Recognition of a Metal-Sulfur Cluster Assembly Factor by a Minibinder

The target was a metal-sulfur cluster assembly factor from Gemmatimonadota, or possibly one domain of it: MPHASGGRDRWSEPLPERPDDGDAALRAALDEVLDPELPISVMELGLVYGVAFRDGTASVDLTFTATACPCMDFIKQDVRDRIAMEPWVNSVEINEVWDPPWTTARISEAGRGKLKALGVGA

The starting binder had 69 residues in four helices: SSLFRPYVYLYLTKGPDRALDYVYYYFKKRGLTKEDAIAAFKAIARRLAKIDPEGARIVEEEIAEQEAN

The two are predicted to dock like this:
């Protein structure tokens, strides 16, 4: 069977260029990282206090709810794994932040809509 | 091995091209070899064959193309 017709030589292709706005690209990627128990992103839950892309390093300020103790390592790893999928990111720094303490006021309008649709906190 | 979860994630969310590209990016960024990428694809295909034969075939076709070159 000929392999030919659809075959790209992906190994020979250059790495993609970095985005013009690395912070925005990081926020978009983080909006794909879901809570381990709810189909709601860490962004929508208000767990990301900040992002910065600088000199190939993605820095994420991440907080947790009072109930997230056993899930903290999973969330940190999922955040790291998702951001590491971007070819323009060379390293990922996760900064645990607890001040100000997280409250439900940080849940985005989109996150509140998803919680209401699931019958949680409505 | 450690590339299986991100491969499957990208395959399901962004399509097979993006998932294949990710594996190549992973090895190229680290100064590793095309042979290392092929070995990773073989491991991915082996695991996929048990749960998604069509997905495994896509990876096997990529392996065959690279080994023919």
């Amino acid at each position: 069977m000929p392999h030919a017709s659809g075959g790209r030589d992906r190994w020979s292709e250059p790495l993609p260029e970095r985005p013009d706005d690395g912070d925005a690209a990081l926020r978009a990627a983080l909006d794909e990282v879901l809570d381990p128990e709810l189909p709601i992103s860490v962004m929508e839950l208000g767990l990301v206090y900040g992002v910065a892309f600088r000199d190939g390093t993605a820095s994420v300020d991440l907080t947790f709810t009072a109930t997230a103790c056993p899930c903290m390592d999973f969330i940190k790893q999922d955040v790291r794994d998702r951001i590491a999928m971007e070819p323009w990111v060379n390293s990922v720094e996760i900064n645990e932040v607890w001040d100000p303490p997280w409250t439900t006021a940080r849940i985005s309008e989109a996150g509140r809509g998803k919680l209401k649709a699931l019958g949680v906190g409505a | 091995s450690s590339l299986f979860r991100p491969y499957v994630y990208l395959y399901l969310t962004k399509g097979p091209d993006r998932a294949l590209d990710y594996v190549y990016y992973y090895f190229k960024k680290r100064g590793l070899t095309k042979e290392d990428a092929i070995a990773a694809f073989k491991a991915i295909a082996r695991r996929l064959a048990k749960i998604d034969p069509e997905g495994a075939r896509i990876v096997e076709e990529e392996i065959a193309e690279q080994e023919a070159n």

The site combined the target's N-terminal stretch, including Arg8, Arg10, Trp11, Leu15 and Pro16, with its Glu32 and its segment from Arg82 to Asn90. The binder met this surface mainly through helix 2. All structures and outcomes here were computed, and none was measured in an experiment.

Each candidate was made from the template, the best design up to that point, and compared with it. Residues below belong to the binder unless assigned to the target.

1. Tyr24 to His was a predicted gain for binding. On helix 2, the smaller ring lay against target Arg10 and Trp11, as tyrosine had, so the local contacts did not explain the gain. It may have come from helix 4, where Glu65 acquired a hydrogen bond to target Ser5 and contact with target Arg8. His24 was carried forward.

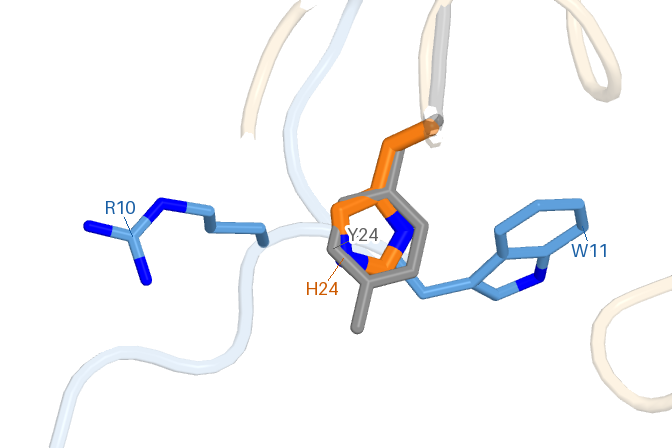
Tyr24 to His beside target Arg10 and Trp11, with the old side chain gray, the new one orange and target residues blue. The close-ups each come from a single predicted structure, whose polar contacts are dashed; only those that persist from model to model count as bonds in the text.

2. With Lys14 to Asn, Lys28 to Ser, Lys29 to Phe and Glu65 to His, the predicted interface was far worse than the template's. The binder could not be placed reliably. In the template, Lys14 had formed a salt bridge with target Glu32, Lys28 and Lys29 had bonded to target backbone, and Glu65 to target Ser5. Removing so many polar anchors was probably costly, but no single replacement could be blamed.

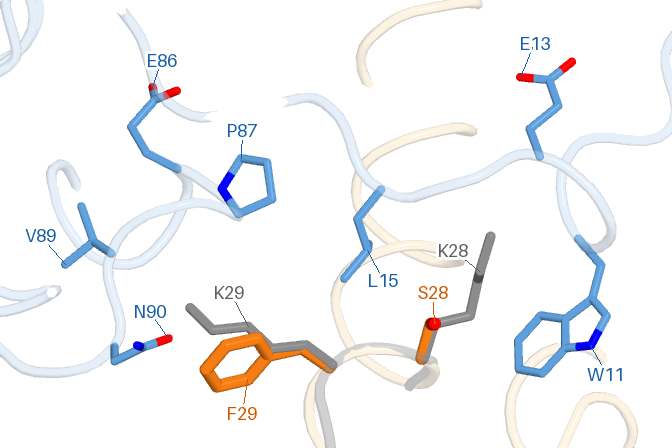
Lys29 to Phe and Lys28 to Ser, laid onto the template's pose, near target Trp11, Glu13, Pro87 and Val89.

3. Arg18 to Trp reduced modelled target engagement. Although close to the like charge of target Arg82, this helix 2 arginine had paired with target Glu86 and hydrogen-bonded to the backbone of target Met85. Tryptophan kept neither bond and only grazed that glutamate, which plausibly explained the loss. The template was retained.

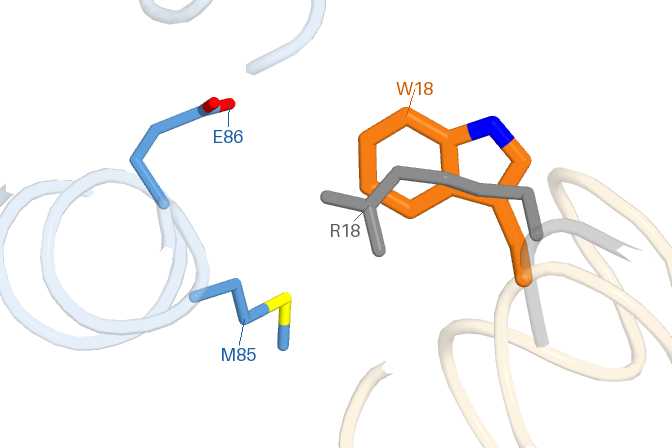
Arg18 to Trp beside target Met85 and Glu86.

4. When the binder took on Leu12 to Ala, Tyr25 to Trp, Ala37 to Val and Gln66 to Met, the result was an improvement in predicted binding. Trp25 covered target Leu15, Pro16 and Pro87, as tyrosine had, and Val37 on helix 3 kept the contact with target Trp11. Ala12 and Met66 had no lasting partners. Larger nonpolar surfaces may have fitted these patches better, though no replacement was tested alone. All four entered the template.

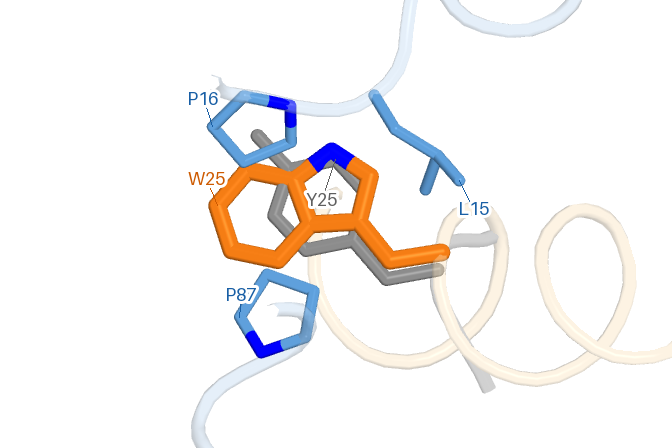
Tyr25 to Trp beside target Leu15, Pro16 and Pro87.

5. Phe4 to Tyr, Arg18 to Trp and Leu32 to Gly amounted to a computed gain for binding. Trp18 again gave up the arginine's polar bonds, but now rested against target Glu86, while Lys28 added a bond to the backbone of target Arg10. Position 4 stayed off the interface, and loop position 32 still only brushed target Trp11. Since Trp18 alone had been unfavorable in an earlier template, its effect seemed to depend on context. All three were kept.

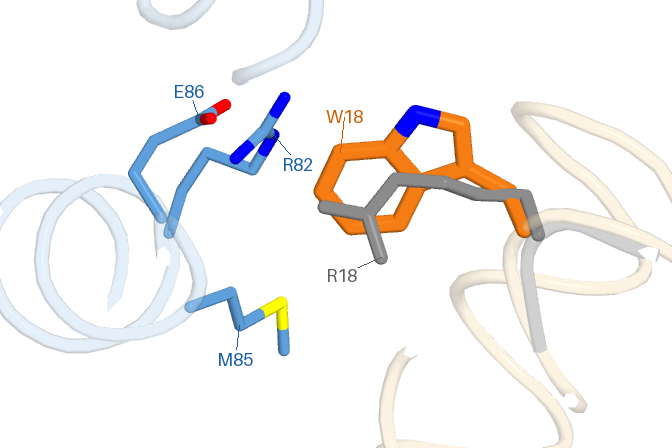
Arg18 to Trp among target Arg82, Met85 and Glu86.

6. The modelled interface for Lys14 to His, Asp17 to Ile and Lys29 to Ile was much poorer than the template's. No dependable arrangement of the complex emerged. Isoleucine could reproduce neither the salt bridge from Asp17 to target Arg10 nor the bonds from Lys29 to the backbone of target Pro87 and Val89, and histidine would largely lack the charge of Lys14. Any of these could have contributed, and none was kept.

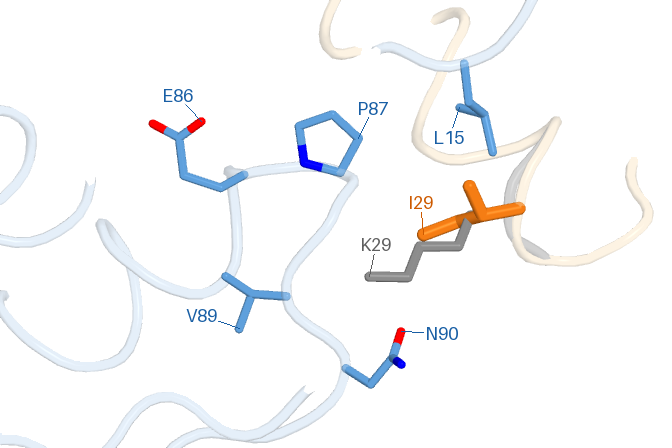
Lys29 to Ile, laid onto the template's pose, near target Leu15, Pro87 and Val89.

7. Lys14 to His, Lys29 to Asn and Glu62 to Ser sharply reduced predicted engagement. His14 held target Glu32 by a hydrogen bond in place of a salt bridge. Asn29 bonded to the backbone of target Pro87 but missed target Val89, and Ser62 lost the glutamate's pairing with target Arg10. Shorter, largely neutral groups appeared to be poor substitutes for the charged ones, and the template stood.

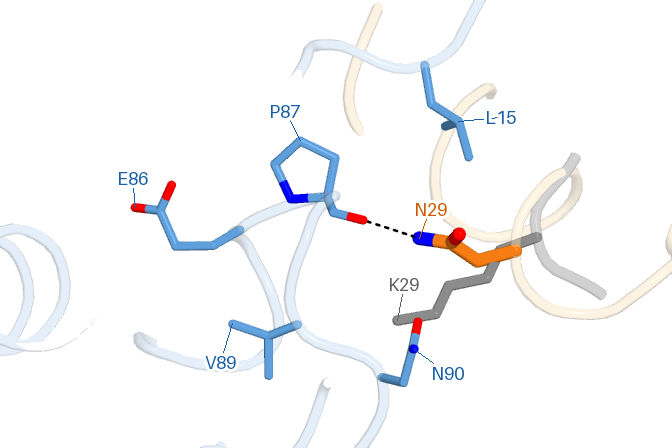
Lys29 to Asn near target Leu15, Pro87 and Val89.

8. When the binder took on Lys29 to Leu alone, the result was a large loss of predicted binding. Leucine lay against target Leu15 and Pro87, but its side chain could not hydrogen-bond to the backbone. Tyr9, Lys14 and Trp18 also lost contacts. This single replacement suggested that nonpolar contact could not stand in for the lysine's bonds. Lys29 stayed.

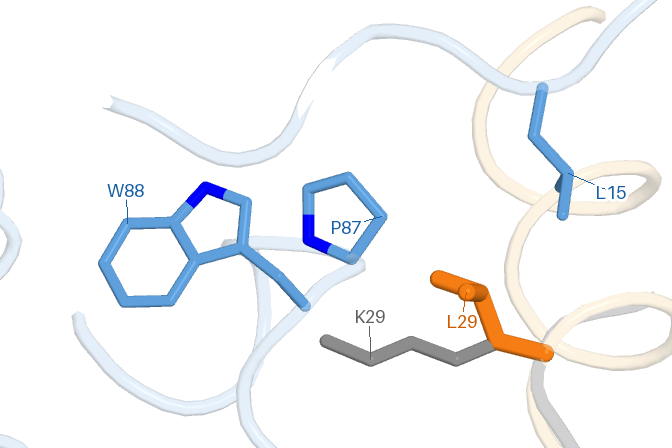
Lys29 to Leu, with the old binder laid onto the new pose, near target Leu15, Pro87 and Trp88.

9. Thr33 to Gln was, by prediction, a non-event for binding. Both side chains merely skimmed target Trp11 from a binder loop, consistent with a position at the rim of the interface. The template kept Thr33.

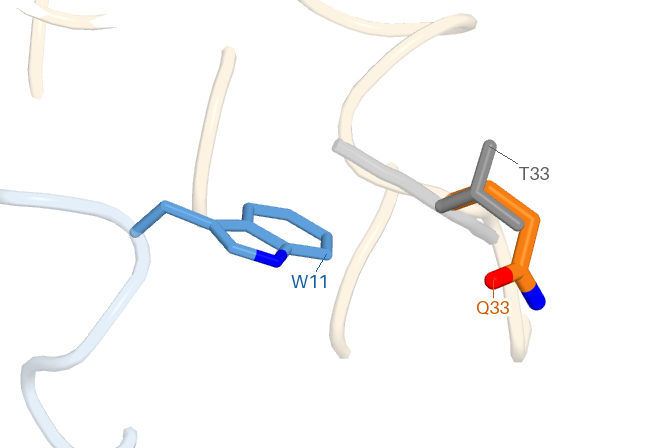
Thr33 to Gln beside target Trp11.

10. The interface for Lys29 to Gln was predicted to be worse than the template's. Glutamine touched target Leu15 and Pro87 and preserved the backbone bond to the latter, but not that to target Val89. The penalty was milder than with leucine, perhaps because an amide could do part of the work of the lysine's ammonium group. The replacement was dropped.

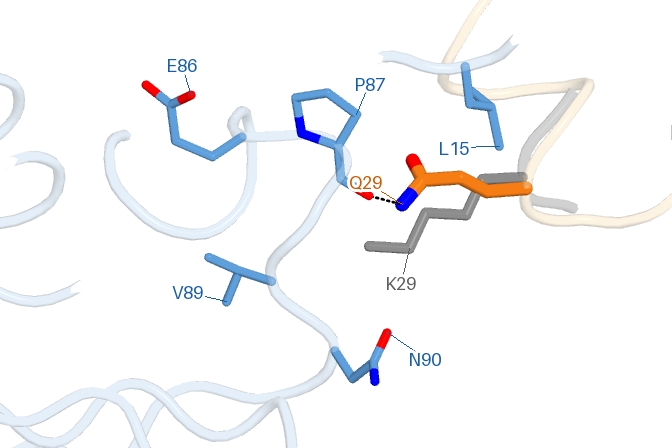
Lys29 to Gln near target Leu15, Pro87 and Val89.

11. Asp17 to Glu, His24 to Tyr, Lys28 to Arg and Arg30 to Asn greatly reduced computed engagement. Glu17 paired with target Arg8 as well as Arg10, Tyr24 kept the histidine's partners, and position 30 remained out of contact. Arg28 lost the bond to the backbone of target Arg10, and Glu65 no longer rested on target Gly7. These modest differences did not readily explain so large a decline. The template was unchanged.

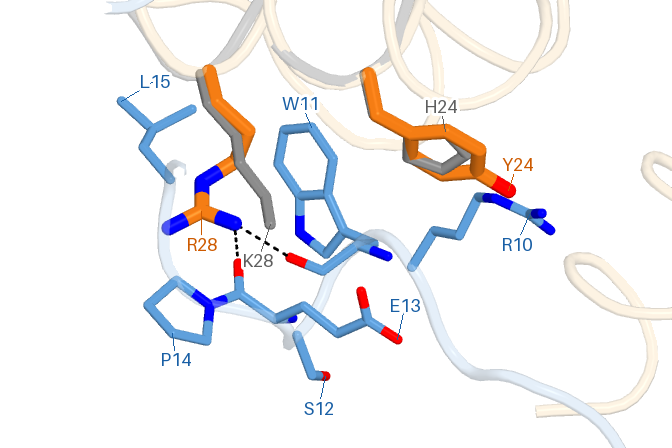
Lys28 to Arg and His24 to Tyr along the target from Arg10 to Leu15.

12. Giving the binder His24 to Arg resulted in a loss of expected binding. Arginine still lay against target Arg10 and Trp11, but brought a positive charge next to the former. Leu20 lost its contact with that target arginine, and Asp21 its salt bridge to target Arg8. Repulsion was a likely cause, and His24 was retained.

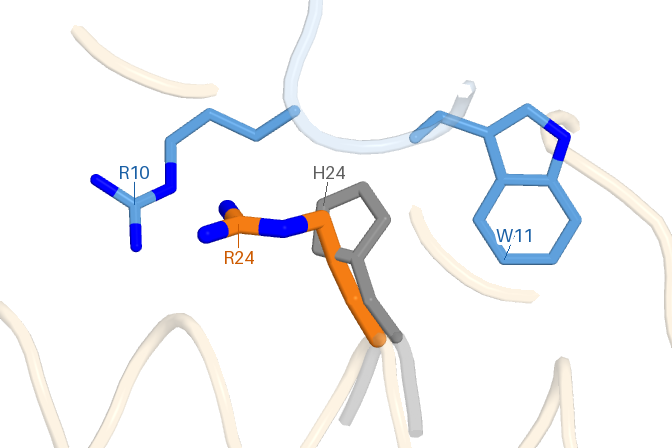
His24 to Arg beside target Arg10 and Trp11.

13. Ala68 to Leu made no appreciable difference to predicted binding. Near the end of helix 4, alanine had scarcely reached target Ala4, and leucine found no consistent partner. The added bulk apparently had nothing to cover, and it was not adopted.

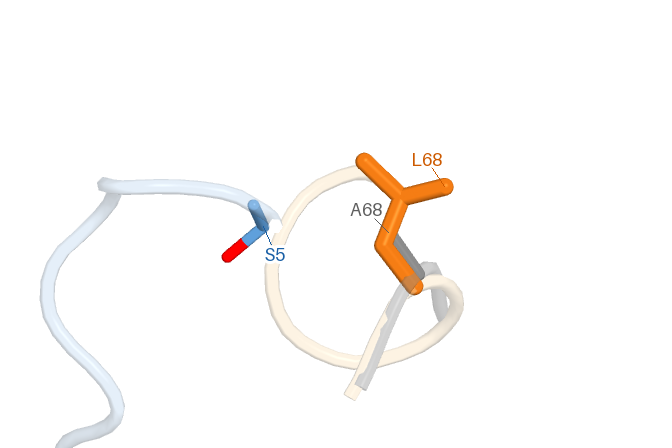
Ala68 to Leu near target Ser5.

14. For Tyr9 to Trp, Tyr22 to Lys, Glu62 to Trp and Glu65 to Leu, the computed interface was far worse than the template's. The binder shifted on the target. On helix 1, Trp9 gave up the tyrosine's bond to the backbone of target Glu32 and lay against target Val33, Leu34, Asp78 and Arg82. Lys22 paired with target Glu86 but approached the positive target Arg82. Helix 4 lost its salt bridge to target Arg10 and its hydrogen bonds to target Ser5 and Gly7. The new contacts seemingly did not compensate, and the candidate was set aside.

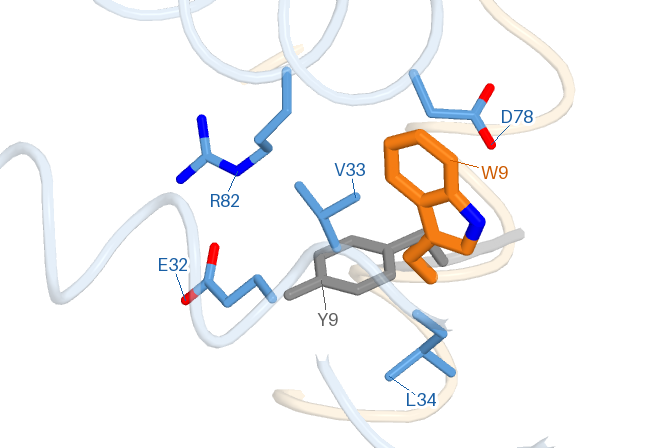
Tyr9 to Trp, with the old binder laid onto the new pose, among target Glu32, Val33, Leu34, Asp78 and Arg82.

15. Asp17 to Glu, His24 to Phe, Thr33 to Ser and Lys34 to Ile lowered modelled engagement steeply. Each new side chain kept its predecessor's partners, and Phe24 also reached target Gly7. The cost may have been indirect, since Asp21 lost its salt bridge to target Arg8 and Lys28 its bond to the backbone of target Arg10. The cause remained unresolved, and nothing was carried forward.

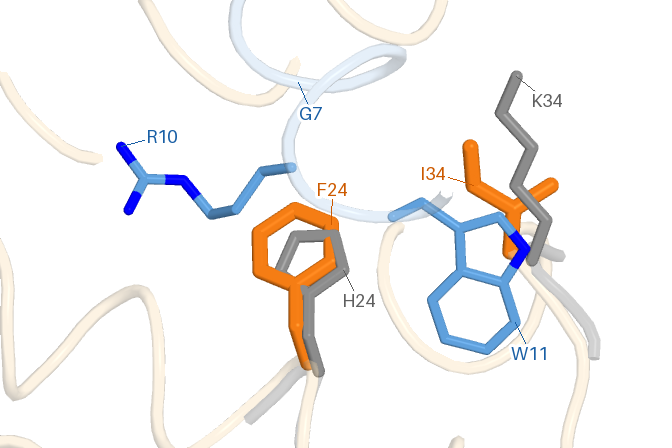
His24 to Phe and Lys34 to Ile near target Gly7, Arg10 and Trp11.

16. When the binder took on Glu62 to Asp, predicted binding weakened. The charge was the same, but the side chain was one methylene shorter and no longer paired with target Arg10. Lys28 also lost its bond to that residue's backbone. Reach therefore appeared to matter at this helix 4 position, and Glu62 stayed.

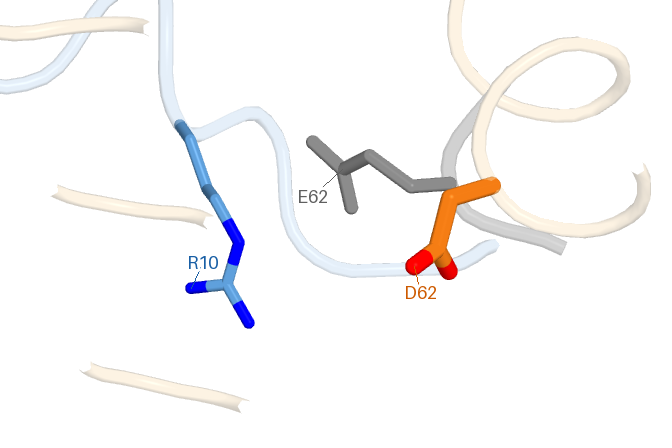
Glu62 to Asp beside target Arg10.

17. Trp18 to Arg, Trp25 to Arg and Glu65 to Asp were a heavy predicted loss for binding. The restored Arg18 did not recover its former contacts. Arg25 bonded to target Glu13 and the backbone of target Arg10, but left target Pro87 and approached the like charge of target Arg8. Asp65 met target His3 instead of target Ser5, Gly7 and Arg8. Placing a charge on the leucine and proline patch may have been part of the cost. The template was retained.

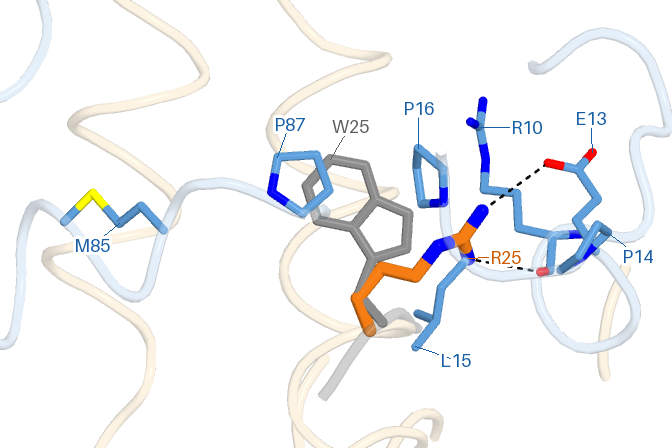
Trp25 to Arg among target Arg10, Glu13, Leu15, Pro16 and Pro87.

The best design was candidate 5, predicted to bind far better than the starting binder, with a confidently modelled interface. It carried Phe4 to Tyr, Leu12 to Ala, Arg18 to Trp, Tyr24 to His, Tyr25 to Trp, Leu32 to Gly, Ala37 to Val and Gln66 to Met.

Its sequence was: SSLYRPYVYLYATKGPDWALDYVHWYFKKRGGTKEDVIAAFKAIARRLAKIDPEGARIVEEEIAEMEAN

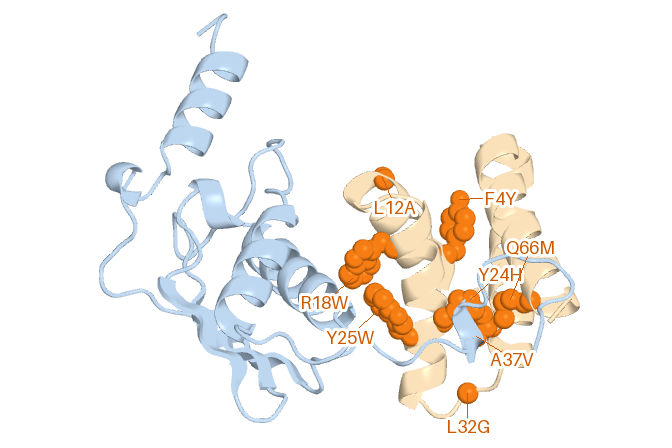
The final complex, with the target pale blue, the binder pale orange and side chains that differ from the start as orange spheres.

The predictions favored a binder that bonded to the target's exposed backbone and met its arginines with acids. The clearest preferences came from single replacements: lysine at 29, reaching the backbone of target Pro87 and Val89; glutamate at 62, long enough to pair with target Arg10; and histidine at 24, against target Arg10 and Trp11. Leucine or glutamine at 29, aspartate at 62, and tyrosine or arginine at 24 were disfavored.

Less direct evidence, from grouped replacements and modelled contacts, supported Lys28 along the target backbone, Lys14 at target Glu32, Asp17 and Asp21 at the target's N-terminal arginines, and Glu65 at target Ser5 and Gly7. It also supported nonpolar cover from Trp25 over target Leu15, Pro16 and Pro87, from Tyr9 and Tyr22 over target Met85, and from Val37 at target Trp11. Trp18 was favored only in combination, and the replacements at 33 and 68 made little difference. Above all, the predictions argued against exchanging a well-placed charged side chain for a shorter or more hydrophobic one.